# A minibinder on the strand and helix of a molybdenum cofactor biosynthesis protein

The surface this binder covers has an exposed β-strand, a neighbouring helix with both oily and charged side chains, and a nearby loop. It belongs to a molybdenum cofactor biosynthesis protein from Methanospirillum. The 65-residue minibinder meets it with one strand and its first and third helices. All structures, and all judgments of whether binding rises, falls or holds, are computed rather than measured.

Target sequence: MQKNLTIEWQHIGKNISTTCVRCNATGITLLQVIEDLKPELMKNDVHIAFKETVLSNDQLPESNRIIINGKALEDYLKNARVIQTPCQSCACIVNNETAECRAIEISDELYESIPAEIIHNVLIRIIRGDESSSDSKGSCCCQ

Starting binder: QEERFYDFFFFSEEAEKDFREFQRKNGPDAKEKFLKLYEKNSDKVMYRFLKVVVEKVEKELKKNQ

Each round makes replacements in the incumbent, the best design so far. Target residues are labelled as such; all others are the binder's.

## The strand and its flanking helices

Q: In round 1, do E13R and F49W make the binder stickier to the target?

A: No, it is predicted to be about equally sticky. In helix 3, W49 keeps phenylalanine's packing against target L31 and E35, reaches target F50 and hydrogen-bonds to target E35. In helix 1, E13 only grazes target K38, and R13 finds no lasting partner. Gains may be offset elsewhere, as K56 loses its salt bridge to target E35. The starting design stays.

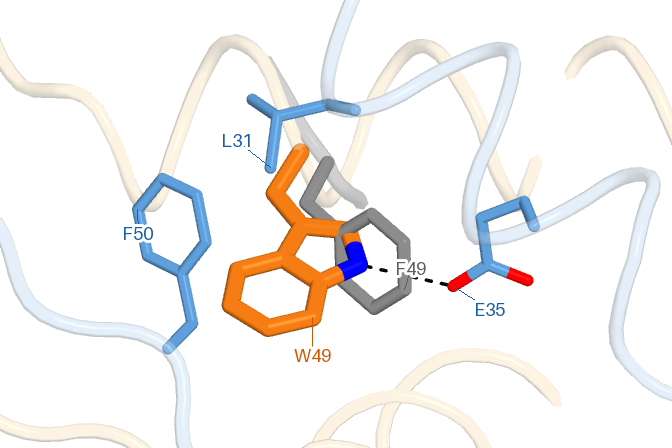
F49W beside target L31, E35 and F50, with the old side chain gray, the new one orange and target residues blue. Here and below, any dashes link polar atoms that lie close in one sampled model; the discussion ignores those that don't recur across predictions.

Q: In round 2, do R4A and D7G reduce affinity?

A: Yes, predicted affinity falls sharply, and no reliable complex emerges. On the strand, R4 forms a salt bridge with target E52 and hydrogen bonds to target K14 and N15, which alanine's side chain cannot supply. D7 only brushes target H47, but glycine could loosen its loop. Either replacement may be responsible.

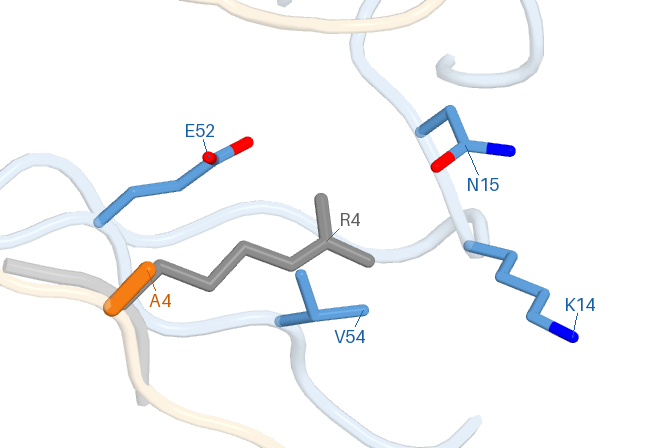
R4A with target K14, N15, E52 and V54.

Q: How would you describe the impact of Q1H and F8G in round 3?

A: Strongly negative, most likely; the model cannot place the binder convincingly. The terminal Q1 normally touches target T53 and hydrogen-bonds to target Q59. F8, in helix 1, rests against target L31, I34 and F50. Stripping its ring from that hydrophobic patch looks the greater loss.

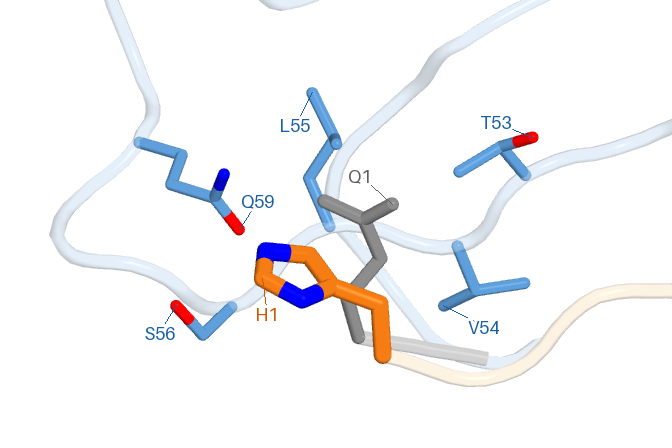
Q1H with target T53, V54, L55 and Q59.

Q: Tighter or looser binding after E3W and F8D in round 4?

A: Much looser, by prediction, with no dependable binding geometry. Tryptophan cannot keep the strand's salt bridge from E3 to target K51, and aspartate offers a charge to the oily patch F8 covers. Both could hurt.

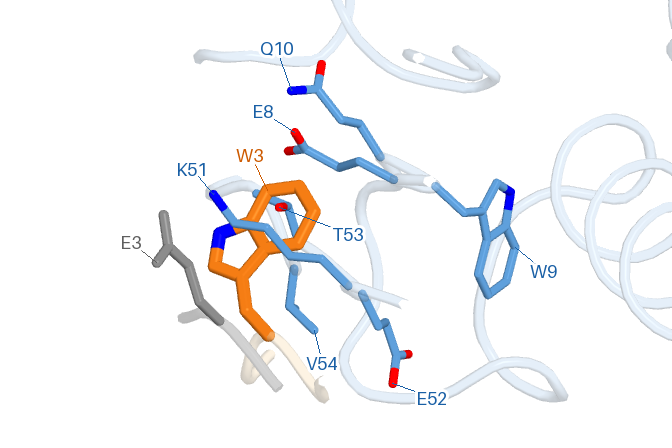
E3W near target E8, K51 and T53, with the variant laid onto the earlier design's pose.

Q: Does round 5's Q1M, F8S and V45F variant bind less well than the incumbent?

A: Yes, far less well in the prediction, and its placement is uncertain. Methionine gives up Q1's amide, while phenylalanine adds bulk in helix 3, where V45 meets target W9, I16, L31 and E52. Serine is small and polar. Three different F8 replacements now accompany large losses, implicating that ring without isolating it.

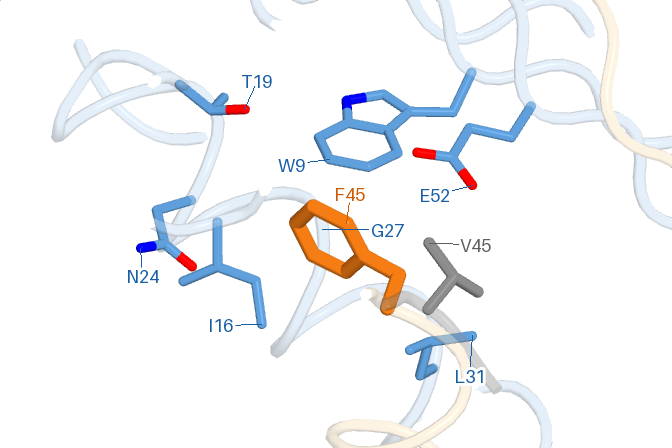
V45F among target W9, I16, L31 and E52.

Q: In round 6, do the strand replacements E3Q and F5H make the binder stickier?

A: Yes, it is predicted to be stickier. Q3 trades the salt bridge with target K51 for hydrogen bonds to target E8 and T53, also packing against the latter. A neutral amide may suit the acidic target E8 better than glutamate does. H5 leans on target K51 as F5 did. Both are carried forward in the new incumbent.

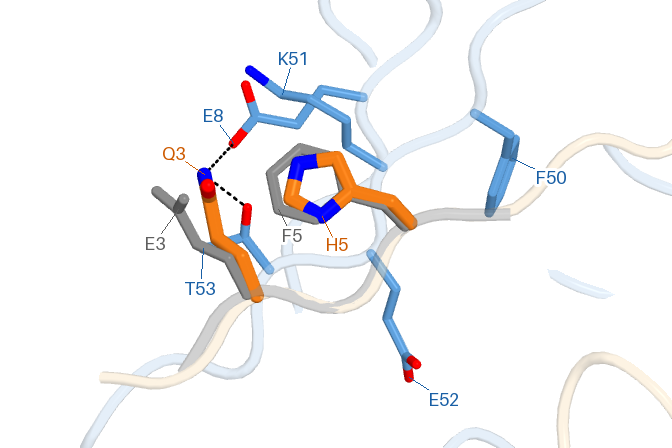
E3Q and F5H with target E8, K51 and T53.

## Helix 3 and the ends of the strand

Q: In round 7, do R48L and F49K reduce affinity?

A: Yes, a large reduction is predicted. L48 keeps arginine's contact with target I28 and exchanges target L31 for target W9. K49 still touches target L31 and forms a salt bridge with target E35, but that may be poor compensation for an aromatic ring on a partly oily surface. Helix 1 also loses two polar links to target K38.

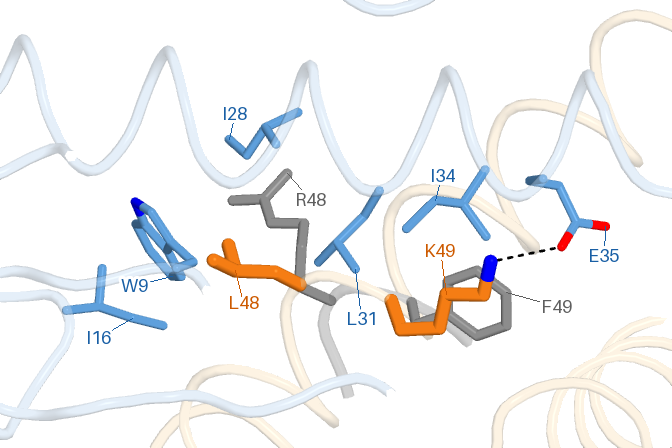
R48L and F49K with target W9, I28, L31 and E35.

Q: How would you describe the impact of E2D and E16L in round 8?

A: Very negative, most likely, with no trustworthy modelled complex. E2 pairs with target V54 through its backbone, which aspartate could also do, although it favors strands less. Leucine cannot keep the salt bridge from E16 to target K38. Their separate effects are unknown.

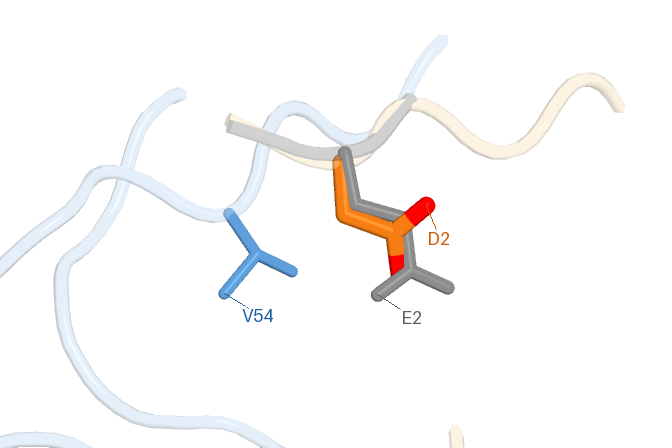
E2D beside target V54.

Q: Tighter or looser binding after V45I and R48A in round 9?

A: Tighter, as modelled. V45 touches target I16 and L31 in the incumbent, whereas the larger I45 reaches target W9, I16, F50 and E52. A48 leaves arginine's partners, target I28 and L31, for target I16, and V52 picks up target L31. Helix 3 plausibly seats better with this redistribution of bulk. Both replacements join the incumbent.

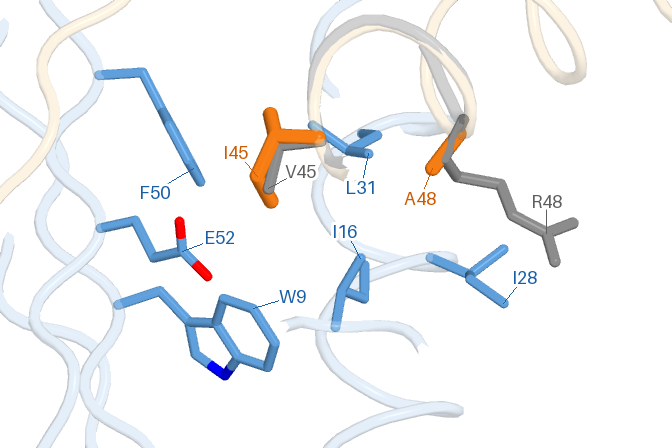
V45I and R48A with target W9, I16, I28, L31, F50 and E52.

Q: Does round 10's Q1T and D7A variant bind less well than the incumbent?

A: Yes, it is expected to bind less well. T1 retains the hydrogen bond to target Q59 but loses the packing against target T53. In the loop after the strand, D7 by now packs against and hydrogen-bonds to target H47, whereas A7 merely skims target I48. Both shorter side chains give up contacts, which may explain the decline.

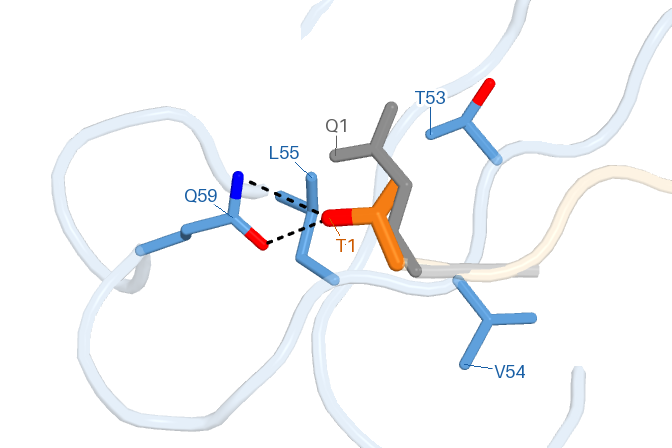
Q1T with target T53, V54, L55 and Q59.

Q: In round 11, do D7P and K44R make the binder stickier?

A: No, it is predicted to be far less sticky. P7 loses the hold on target H47 and constrains the backbone. Early in helix 3, K44 simply rests on target N15; R44 adds packing with target I16 and hydrogen bonds to target G13, K14, T19 and N24. Those additions do not rescue the pair.

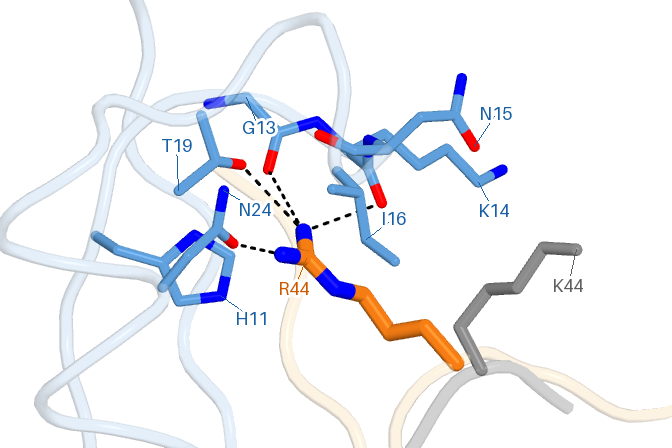
K44R with target G13, K14, N15, I16, T19 and N24.

Q: In round 12, do D7R and I45Q reduce affinity?

A: Yes, steeply, according to the calculation, which finds no convincing arrangement. Arginine reverses the charge facing target H47. Glutamine brings a polar amide to the largely hydrophobic site around target W9, I16 and F50, where it may be hard to satisfy.

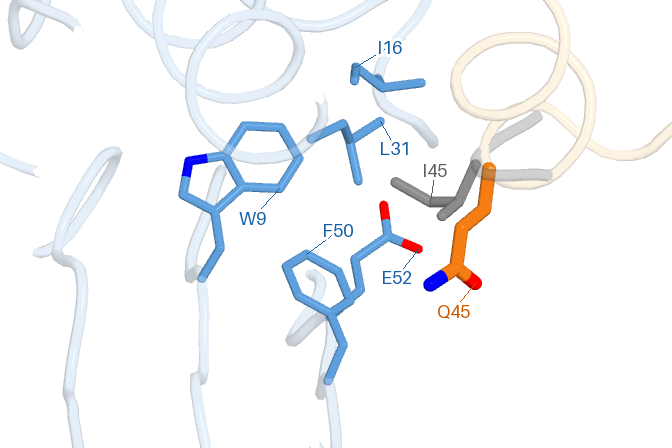
I45Q among target W9, I16, L31, F50 and E52, with the variant laid onto the earlier design's pose.

Q: How would you describe the impact of I45L, V52I and L61I in round 13?

A: Positive, most likely. All three lie in helix 3. L45 exchanges target W9 for target L31 while keeping target I16, F50 and E52. I52 meets the same partners as valine, target L31, Q32 and E35, and position 61 stays off the interface. Y6 regains a hydrogen bond to target E52, and R4 one to target K14. A snugger fit is plausible, though no single replacement can be credited. All three enter the incumbent.

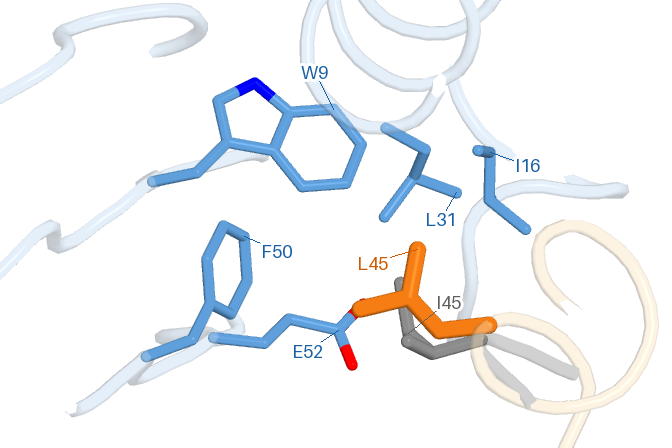
I45L with target W9, I16, L31, F50 and E52.

Q: Tighter or looser binding after K44R and L45I in round 14?

A: Much looser, the model suggests. R44 leaves target N15 for a salt bridge with target E52 and hydrogen bonds to target H11 and K14. I45 regains target W9 but loses target I16 and F50, and the two strand hydrogen bonds just recovered disappear. Arginine at 44 has now accompanied two large losses, perhaps by disturbing neighbouring contacts, but never appears alone.

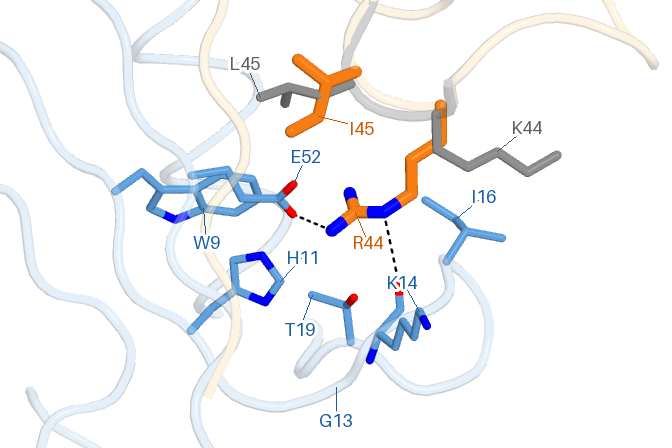
K44R and L45I with target W9, H11, K14, I16 and E52.

## Along the paired strands and across to the helices

Q: Does round 15's H5W, Y6K and F49W variant bind less well than the incumbent?

A: Yes, far less well, as computed. W5 spreads beyond target K51 to target T6, A49 and F50, while W49 trades target E35 for target F50. K6 keeps its backbone pairing but loses tyrosine's packing on target F50 and hydrogen bond to target E52. Positions 1 to 3 also lose hydrogen bonds. Since round 1 tolerates W49, the strand replacements are the likelier cause.

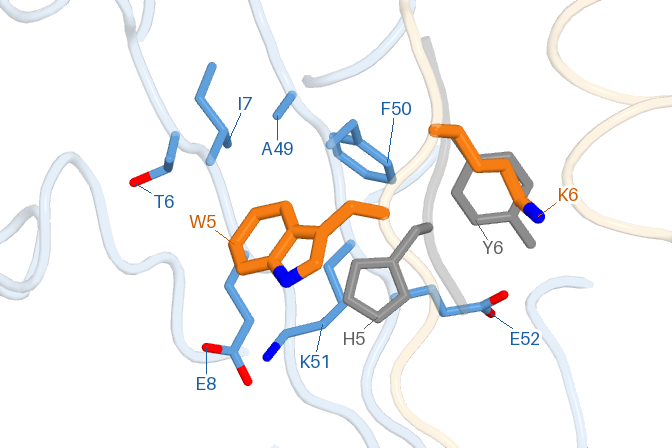
H5W and Y6K with target T6, A49, F50, K51 and E52.

Q: In round 16, do E2N and K44P make the binder stickier?

A: No, predicted stickiness is about the same. N2 preserves the backbone bond to target V54, and P44 rests on target N15 as lysine does. Proline is often tolerated near the start of a helix. The incumbent stays.

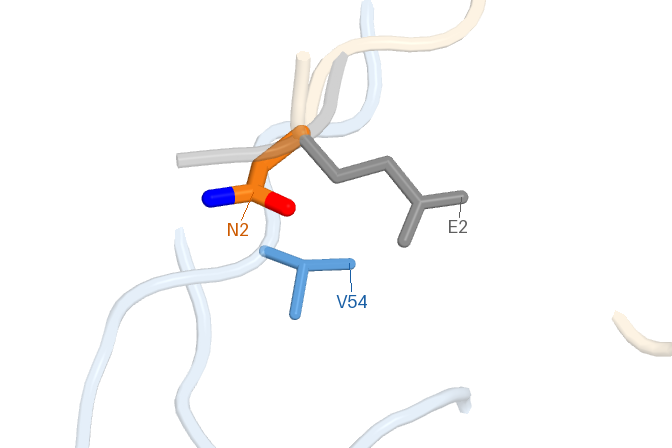
E2N beside target V54.

Q: In round 17, do Q1L and E13K reduce affinity?

A: No, they leave predicted affinity roughly as it is. L1 gives up target T53 and Q59 and hardly reaches target V54. K13 loses the salt bridge that E13 makes with target K38 in this incumbent. These contacts appear dispensable, and neither replacement is kept.

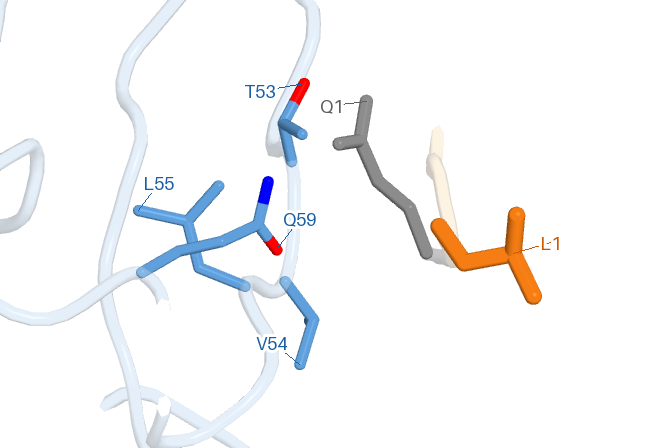
Q1L with target T53, V54, L55 and Q59.

Q: How would you describe the impact of E2S, R4Y and L45F in round 18?

A: Negligible, most likely. S2 and Y4 preserve backbone pairing. Y4 loses the salt bridge to target E52 and the hydrogen bond to target K14, but packs against target E52 and V54. F45 adds target W9 and G27 to leucine's partners. Packing may make up for lost polar contacts, and the room for F45 further implicates F8S in round 5. The incumbent is unchanged.

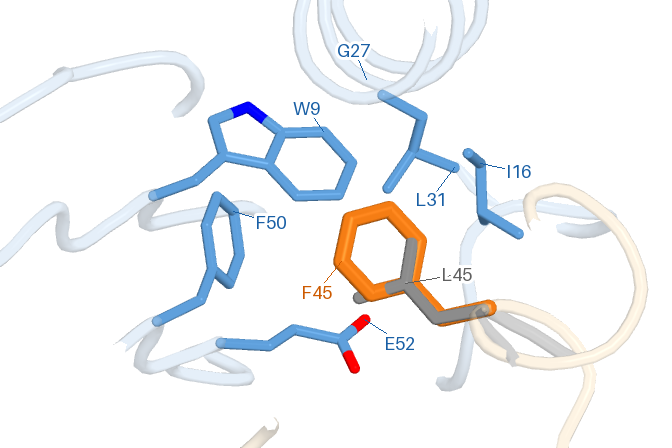
L45F among target W9, I16, G27, L31, F50 and E52.

Q: Tighter or looser binding after Q3L, E13D and F49E in round 19?

A: Far looser is the prediction, with no well-defined complex. Leucine cannot make Q3's hydrogen bond to target T53, and aspartate shortens the reach toward target K38. Glutamate replaces a ring lying on target L31 with a negative charge near target E35, a plausible main cause.

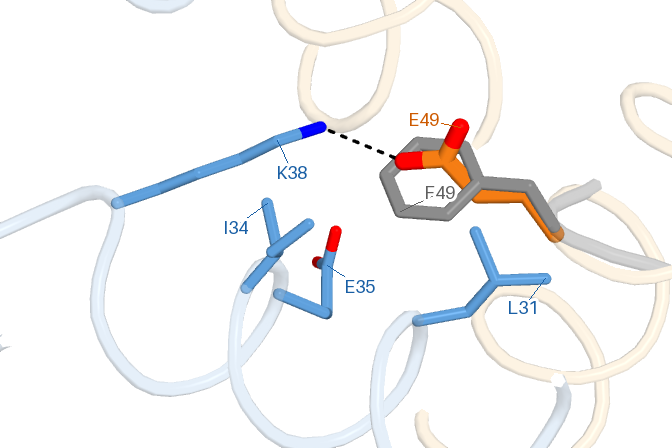
F49E with target L31, I34, E35 and K38.

## What the target wants

The best design comes from round 13 and carries E3Q, F5H, V45L, R48A, V52I and L61I. It is predicted to bind far better than the start, with a confidently modelled interface.

Final binder: QEQRHYDFFFFSEEAEKDFREFQRKNGPDAKEKFLKLYEKNSDKLMYAFLKIVVEKVEKEIKKNQ

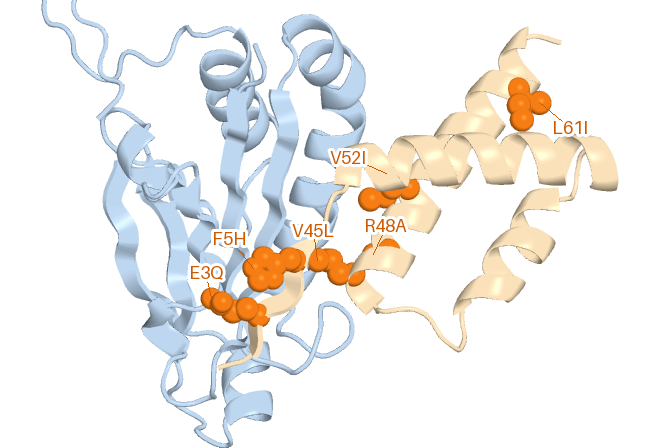
The final complex, with the target pale blue, the binder pale orange and side chains that differ from the start as orange spheres.

The predictions favor a strand whose positions 2, 4 and 6 pair with the backbone of target V54, E52 and F50. Glutamine at 3 with histidine at 5 suits it, as do tyrosine at 6 and aspartate at 7. Position 4 accepts arginine or tyrosine, while 1, 2 and 13 are fairly permissive.

They also favor hydrophobic cover around target L31 and F50: phenylalanine at 8, an aromatic ring at 49, and leucine or phenylalanine at 45, alongside alanine at 48 and isoleucine at 52. At the rim, S12, E16 and K56 supply polar partners for target E35 and K38.

The things to avoid, inferred from combined replacements, are small or polar residues at 8, glutamine at 45, charge at 49 and arginine at 44. Extra hydrogen bonds and salt bridges do not reliably improve predicted binding when existing packing is disturbed.